A proline near the start of a helix, just beyond a tryptophan and a cysteine, marks the site on bacterial thioredoxin considered here. The binder is a nanobody. Nothing has been measured at the bench: the structures and all effects on binding are computed.

Target sequence: MDDLTSEAFQAGARNPEAVALVVFYAAWCAPSRLQVPVIDRLAEEFRGRVFVGQVNVDTEEALAEEFGARTLPTTVLLAGGEVVEILAGYQQEEFLRSYLDQILQSVAESDPAAPPGSS

Starting nanobody: QVQLVETGGGLVQPGGSLKLSCAASGSFSSDIILGWYRQAPGKQRELVATMLGDTDIDSEDSVKGRFTISRDNAKNTVYLQMNSLKPEDTAVYYCNAANLYSGSDSYWGQGTQVTVSS

A model of the two together, with the target as the first chain:
């Protein structure tokens, strides 16, 4: 996937209708390079439900500073345009999947009219 | 803390071989990515080859098939075997150890010069 600019980050990750996962990385940081393939798989798995992107800290310094991305990789989870979590270091795919599922479920709780007697 | 010391650099003719060594002051856990990077004058530092545990995980396309990363856990040493050397391989080579999960435990050696010239 392509690197986000600050403008693309605001339009996608800060979208009030979105759930988002954004990874801050650097090409010289081996742990962050390992995180990118995990994020690519999650992007495909959650297509249409989660905005997934990556930010190169060497080209988007101000954005990286905003999220305190001094430890790389740093993963930022957002919902409704607001930060849900900032995770430092490499994150296992299953952990991120589970976290995204929880966020999506939380967002959906306002949706389903689960009428009485549905089961 | 882990200290890393590179050795094995030098002057070599095109087509030659060198084996770089990176000795560590302590043992590496399974969560440590070990790697070799290089920096030529006027260029950014670039990844050459990395490994996690005993598995190669990344390498630059231009060195694939020519350079091999390996380790000797008994000696706490990481190696880079460089074969079929070309003038464009001339650089300072750095050893790196990075903690996969914390990102803050990245250690660099001082570097060793490799010069490939006819």

Residues are numbered sequentially along each chain, without an antibody numbering scheme. The target's helix presents Ala30, Pro31, Arg33 and Leu34, while nearby loops supply Trp28, Thr71, Leu72, Gly89, Tyr90 and Gln92.

On the binder, Ile33 of CDR1 and Ile57 and Asp58 of CDR2 meet the helix, and framework residues Tyr37 and Leu47 rest against target Trp28 and Arg33, respectively. Ala98, Leu100 and Tyr101 of CDR3 span the surface from target Pro31 to Gln92. Each trial mutates the best design so far, called the template.

The binder bearing A98P is predicted to underperform the template. Ala98 lies against target Pro31, but the variant cannot be placed reliably. Proline removes a backbone NH and restricts the chain, which may distort the base of CDR3. Alanine stays.

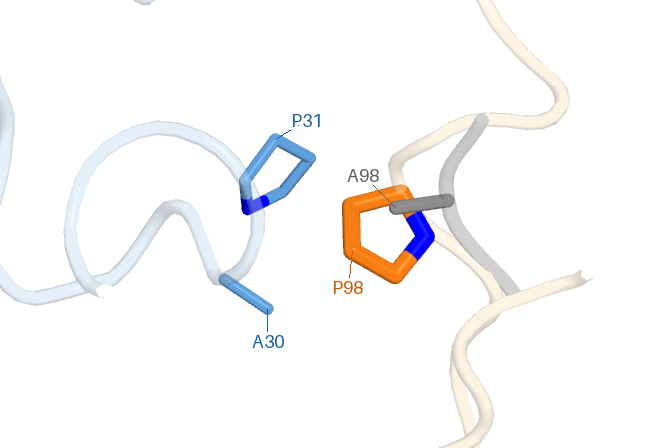
A98P is laid onto the template's pose, with the old side chain gray, the new one orange and target Ala30 and Pro31 blue. In every panel, a dashed line is a polar contact in that particular model; a bond that most other predictions lack is treated as absent in the text.

With L100M/Y101A, predicted binding is essentially unaffected. Met100 keeps leucine's backbone hydrogen bond and packing with target Tyr90, but exchanges Pro31 for Gln92. Ala101 gives up tyrosine's contacts with Tyr90 and Gln92. The binder also shifts: its Tyr37 leaves target Trp28, while its Ile33 reaches Tyr90 and its Thr50 meets Leu34. Gains may offset losses, and the template is retained.

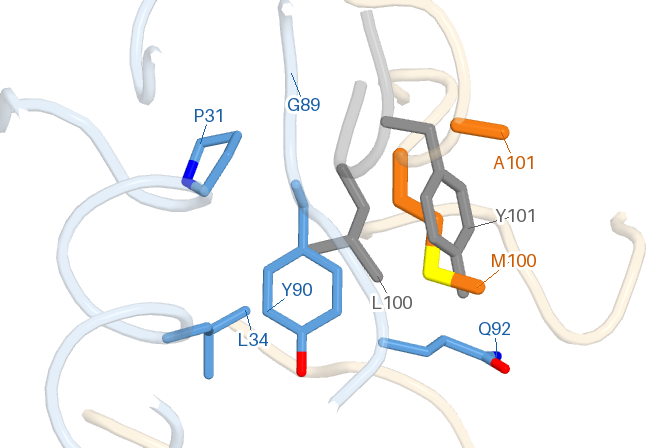
L100M/Y101A is shown with target Pro31, Leu34, Tyr90 and Gln92.

The predicted effect of I33V is that binding gets neither stronger nor weaker. Both branched side chains cover target Ala30, Pro31 and Leu34, so isoleucine's extra carbon seems dispensable on this nonpolar patch. The template keeps Ile33.

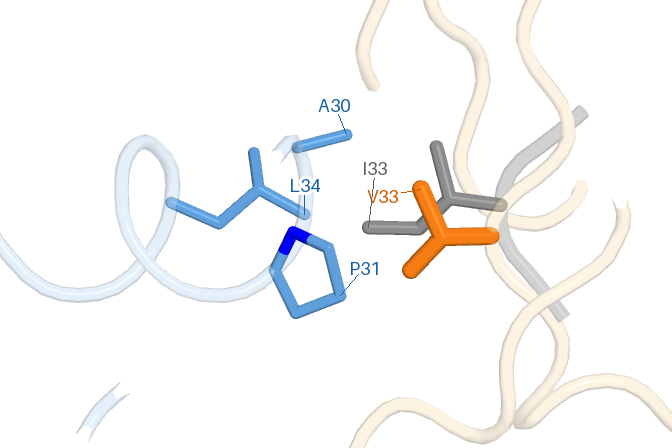
I33V is shown with target Ala30, Pro31 and Leu34.

In this binder, Y101F/G103M is expected to reduce binding. Phenylalanine lacks the hydroxyl with which Tyr101 can hydrogen-bond to target Gln92, and methionine adds bulk where Gly103 of CDR3 grazes target Thr71 and Leu72. With no dependable pose, neither explanation can be singled out. Both mutations are dropped.

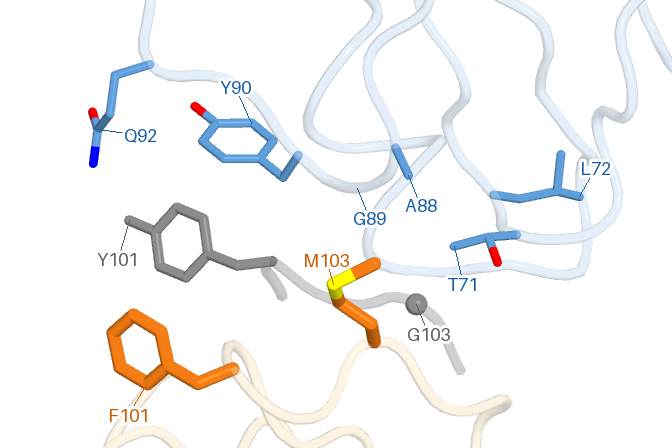
Y101F/G103M is laid onto the template's pose beside target Thr71, Leu72, Tyr90 and Gln92.

The N99S/S102L/S104T variant's affinity is estimated to be lower than the template's. The original CDR3 residues only brush the target, Asn99 at Pro31 and the serines around Thr71. Such faint contacts do not explain the loss, and the variant's placement is uncertain. It is set aside.

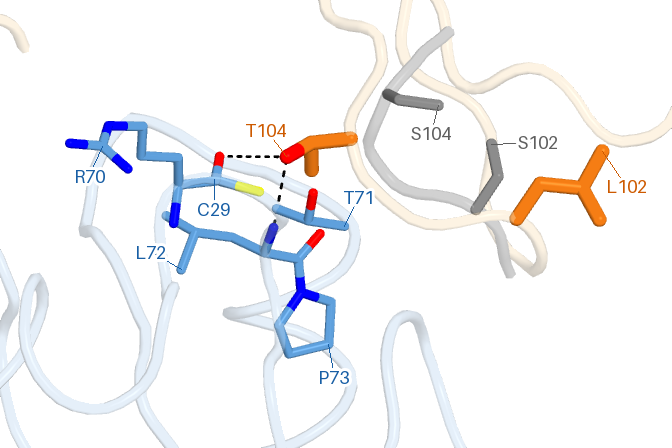
S102L and S104T are shown with target Cys29, Arg70, Thr71 and Leu72.

For Y101W, the prediction is binding about level with the template's. Tryptophan could plausibly replace tyrosine's ring against target Tyr90, although no reliable pose shows this, or whether the hydrogen bond to Gln92 survives. The binder keeps Tyr101.

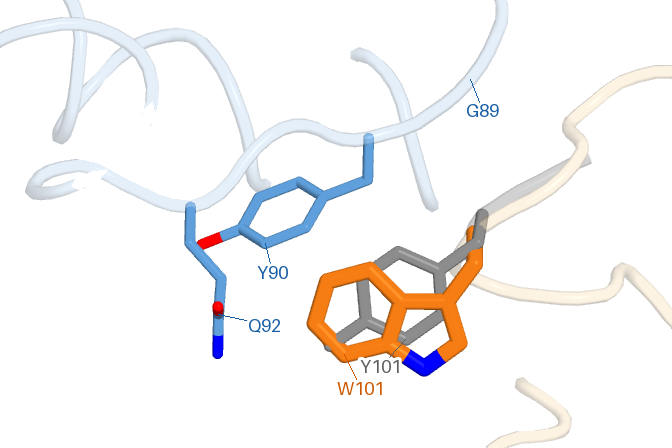
Y101W is shown with target Gly89, Tyr90 and Gln92.

The binder bearing A98V is predicted to outperform the template. Valine sits against target Pro31, as alanine does, and its two additional carbons probably fit more snugly against the nonpolar ring. A contact can thus improve without any change of partner. This variant becomes the template.

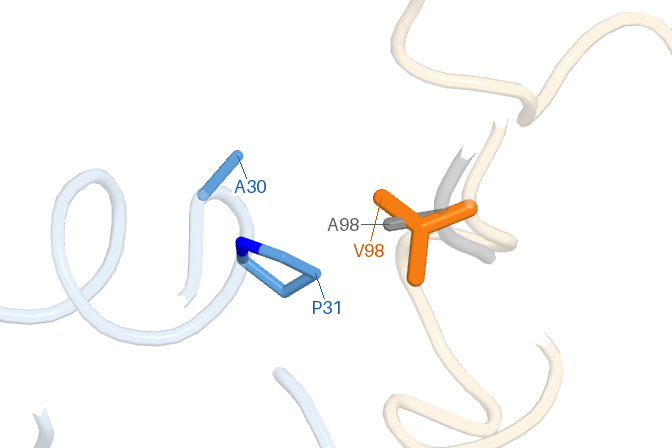
A98V is shown with target Ala30 and Pro31.

With I33F/Y101G/G103N, modelled binding suffers greatly, and no trustworthy pose emerges. Phenylalanine may crowd the helical patch that binder Ile33 covers, glycine removes the side chain serving target Tyr90 and Gln92, and asparagine needs room near target Pro31 and Leu72. Any of these could contribute, and none is kept.

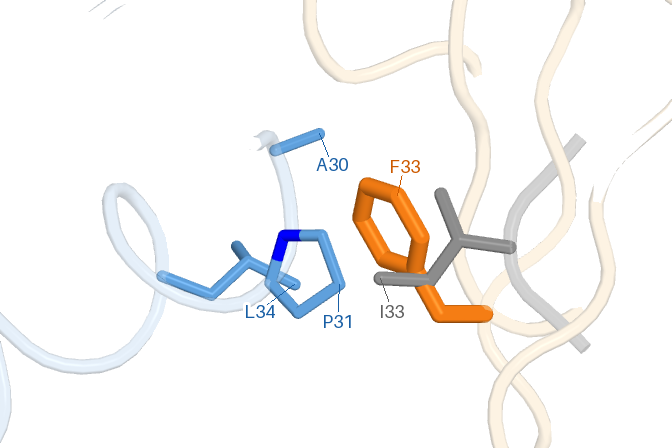
I33F is shown with target Ala30, Pro31 and Leu34.

The predicted effect of D56P/I57T/G103S is that binding gets stronger. In CDR2, position 56 has no persistent target contact before or after, and Thr57 preserves isoleucine's packing against target Leu34. Where glycine only skims the surface, Ser103 forms a hydrogen bond to the backbone of target Leu72. That bond is a plausible source of the gain, though this trial cannot separate the mutations. All three enter the template.

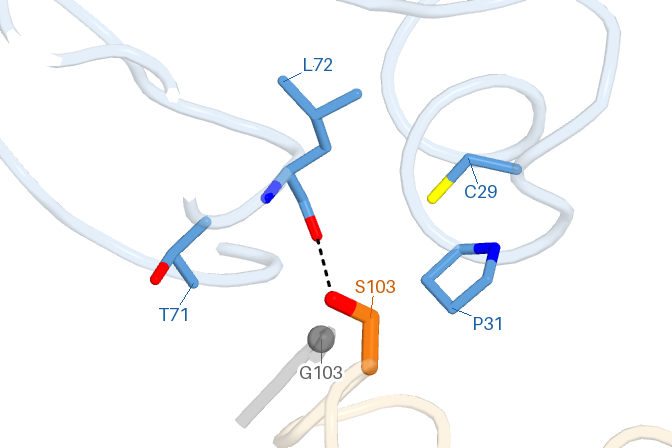
G103S is shown with target Cys29, Pro31, Thr71 and Leu72.

In this binder, V98Y/S103F is expected to reduce binding sharply. Aromatic rings replace the compact valine on target Pro31 and the serine bonded to target Leu72. Crowding is a reasonable inference, but the new contacts cannot be assigned. The template stands.

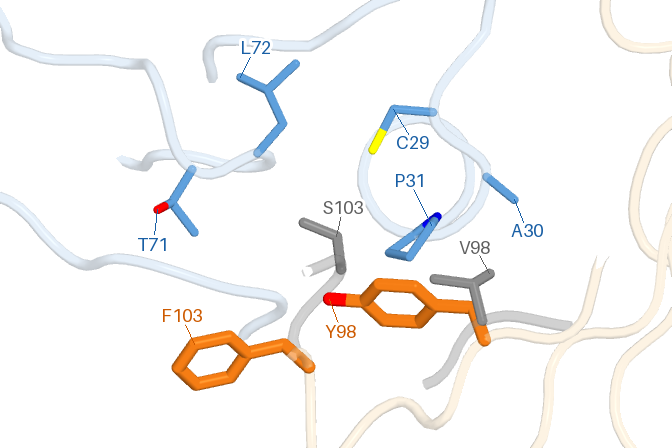
V98Y/S103F is laid onto the template's pose beside target Ala30, Pro31, Thr71 and Leu72.

The D58L/V98I/L100Y variant's affinity is estimated to be far below the template's. Leucine cannot reproduce the salt bridge from binder Asp58 to target Arg33. The other mutations enlarge side chains already touching the target, Val98 at Pro31 and Leu100 at Pro31, Leu34 and Tyr90. The pose is unresolved, and both lost charge and added bulk may matter. The variant is discarded.

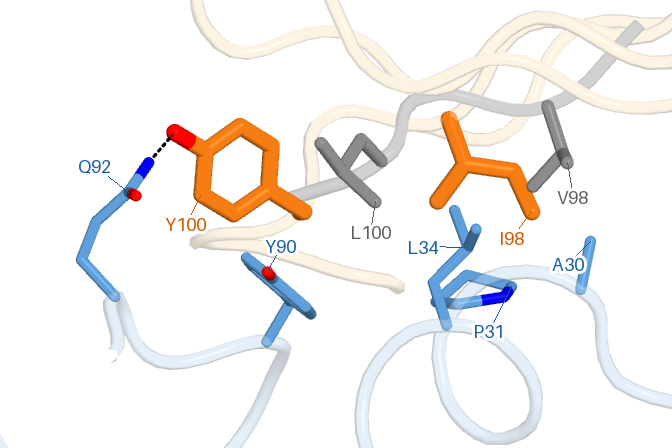
V98I and L100Y are shown with target Pro31, Leu34 and Tyr90.

For V98A, the prediction is binding much weaker than the template's. The revertant has no settled pose, but it isolates one position and supports the inference that alanine is too small to cover target Pro31 well. Val98 stays.

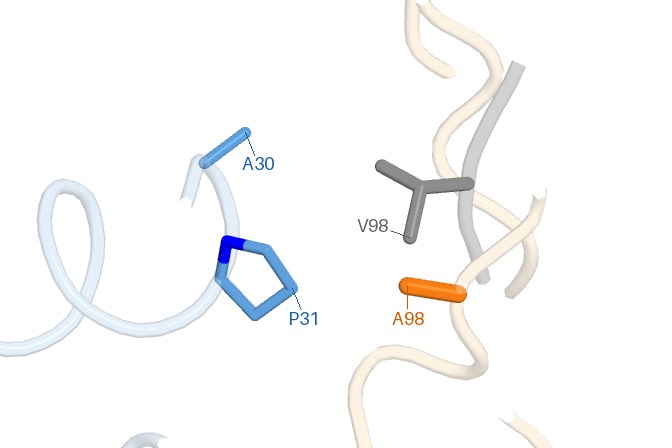
V98A is shown with target Ala30 and Pro31.

The binder bearing T57Y/S103P is predicted to underperform the template by a wide margin. Tyr57 still touches target Leu34 and adds a hydrogen bond to the backbone of Ala30. Pro103 lies against target Thr71, Leu72 and Gly89 but lacks serine's hydrogen bond. Elsewhere, binder Leu100 gains a backbone hydrogen bond with target Tyr90, and binder Leu47 leaves Arg33. The new contacts apparently fail to repay what is lost, perhaps because proline also constrains the loop. Neither mutation is kept.

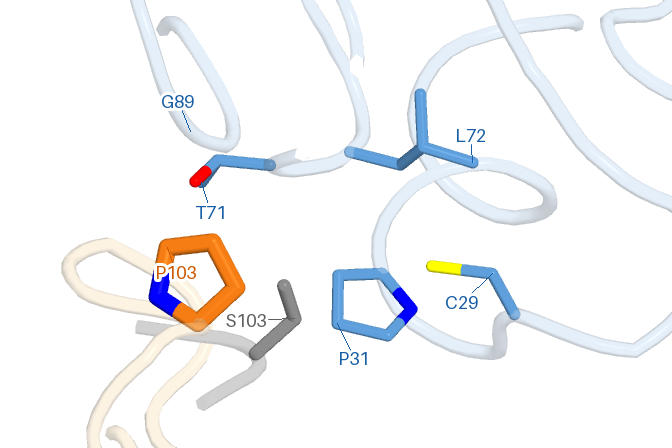
S103P is shown with target Thr71, Leu72 and Gly89.

With I32T/S102N, predicted binding improves. Neither position 32 in CDR1 nor position 102 in CDR3 holds a steady contact with the target, before or after, so contacts do not explain the gain. Each adjoins an interface residue and might influence loop shape. The pair is carried forward.

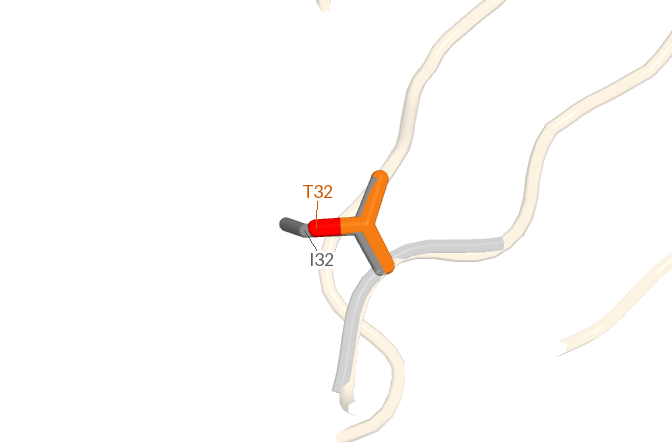
I32T is shown with no target residue near enough to be drawn.

The expected effect of T57L/D58S is that binding gets much weaker. Leu57 maintains threonine's contact with target Leu34, whereas the short, neutral Ser58 hardly reaches target Arg33. Loss of the salt bridge is the likelier cause, although the mutations are tested together. The template is unchanged.

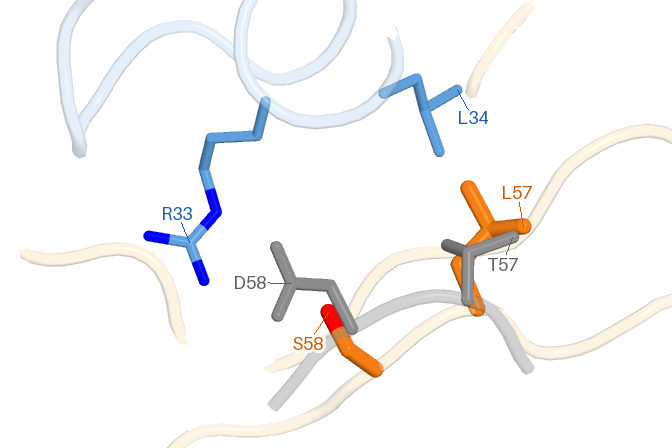
T57L/D58S is shown with target Arg33 and Leu34.

In this binder, S103G is computed to reduce binding greatly. Glycine loses the hydrogen bond to the backbone of target Leu72, and binder Thr57 also loses contact with target Leu34. This single reversion isolates the value of serine, whose hydroxyl may help seat the wider interface. Ser103 stays.

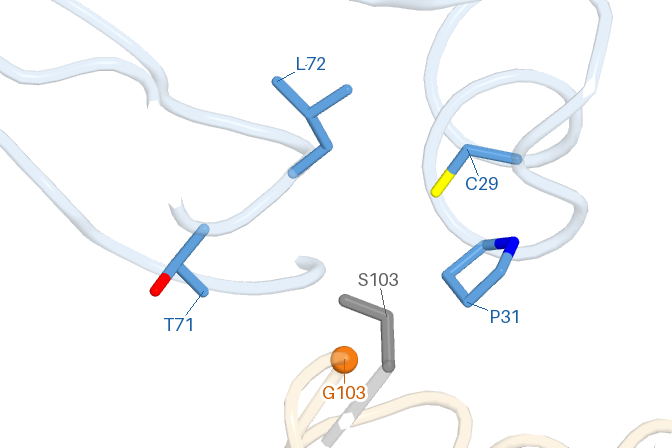
S103G is shown with target Cys29, Pro31, Thr71 and Leu72.

The D58W variant's affinity is estimated to be far lower than the template's. Tryptophan rests against target Arg33 but offers no negative charge to pair with it. Packing appears to be a poor substitute for aspartate's salt bridge, and Asp58 is retained.

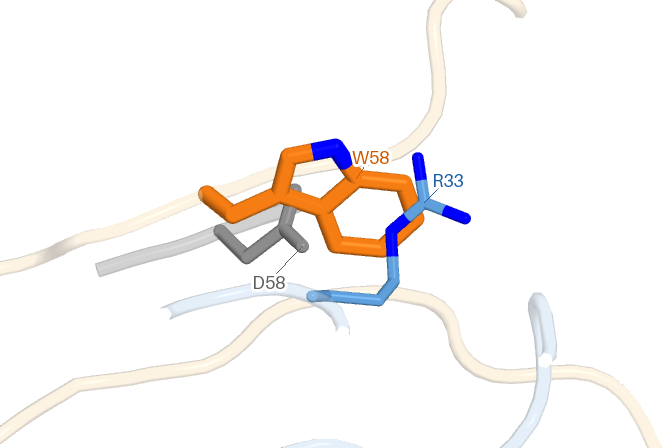
D58W is shown with target Arg33.

The best design overall carries I32T/D56P/I57T/A98V/S102N/G103S. It is predicted to bind far better than the starting nanobody, with moderate confidence in the modelled interface.

Final sequence: QVQLVETGGGLVQPGGSLKLSCAASGSFSSDTILGWYRQAPGKQRELVATMLGDTPTDSEDSVKGRFTISRDNAKNTVYLQMNSLKPEDTAVYYCNAVNLYNSSDSYWGQGTQVTVSS

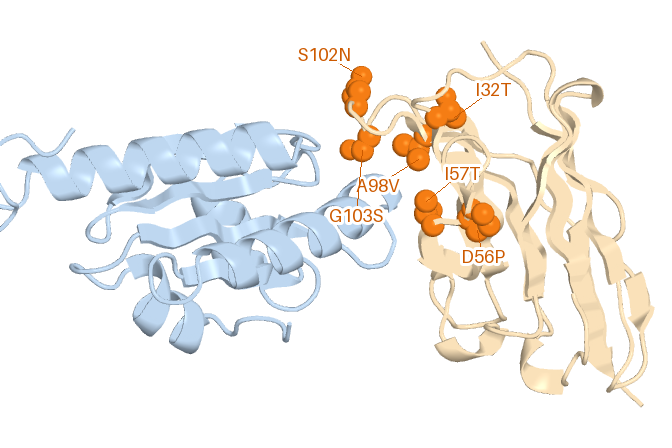
The final complex shows the target in pale blue and the binder in pale orange, with side chains that differ from the start as orange spheres.

The predictions favor a binder that covers the target's helix with compact nonpolar side chains and secures the edges with specific polar contacts. Single mutations give the clearest support to three binder residues: Val98 against target Pro31, a negatively charged Asp58 paired with Arg33, and Ser103 hydrogen-bonded to the backbone of Leu72.

Around these, binder position 33 accepts isoleucine or valine, Thr57 meets target Leu34, and framework Tyr37 and Leu47 engage target Trp28 and Ala30. Binder Leu100 and Tyr101 cover target Tyr90 and tolerate some substitution. The mutations at binder positions 32, 56, 57 and 102 are supported only in the groups in which they appear.

The predictions argue against alanine or proline at binder position 98, glycine at 103 and loss of the charge at 58. Large side chains at 33, 98 and 103, and proline at 103, also look unfavorable, although that evidence comes only from combined mutations.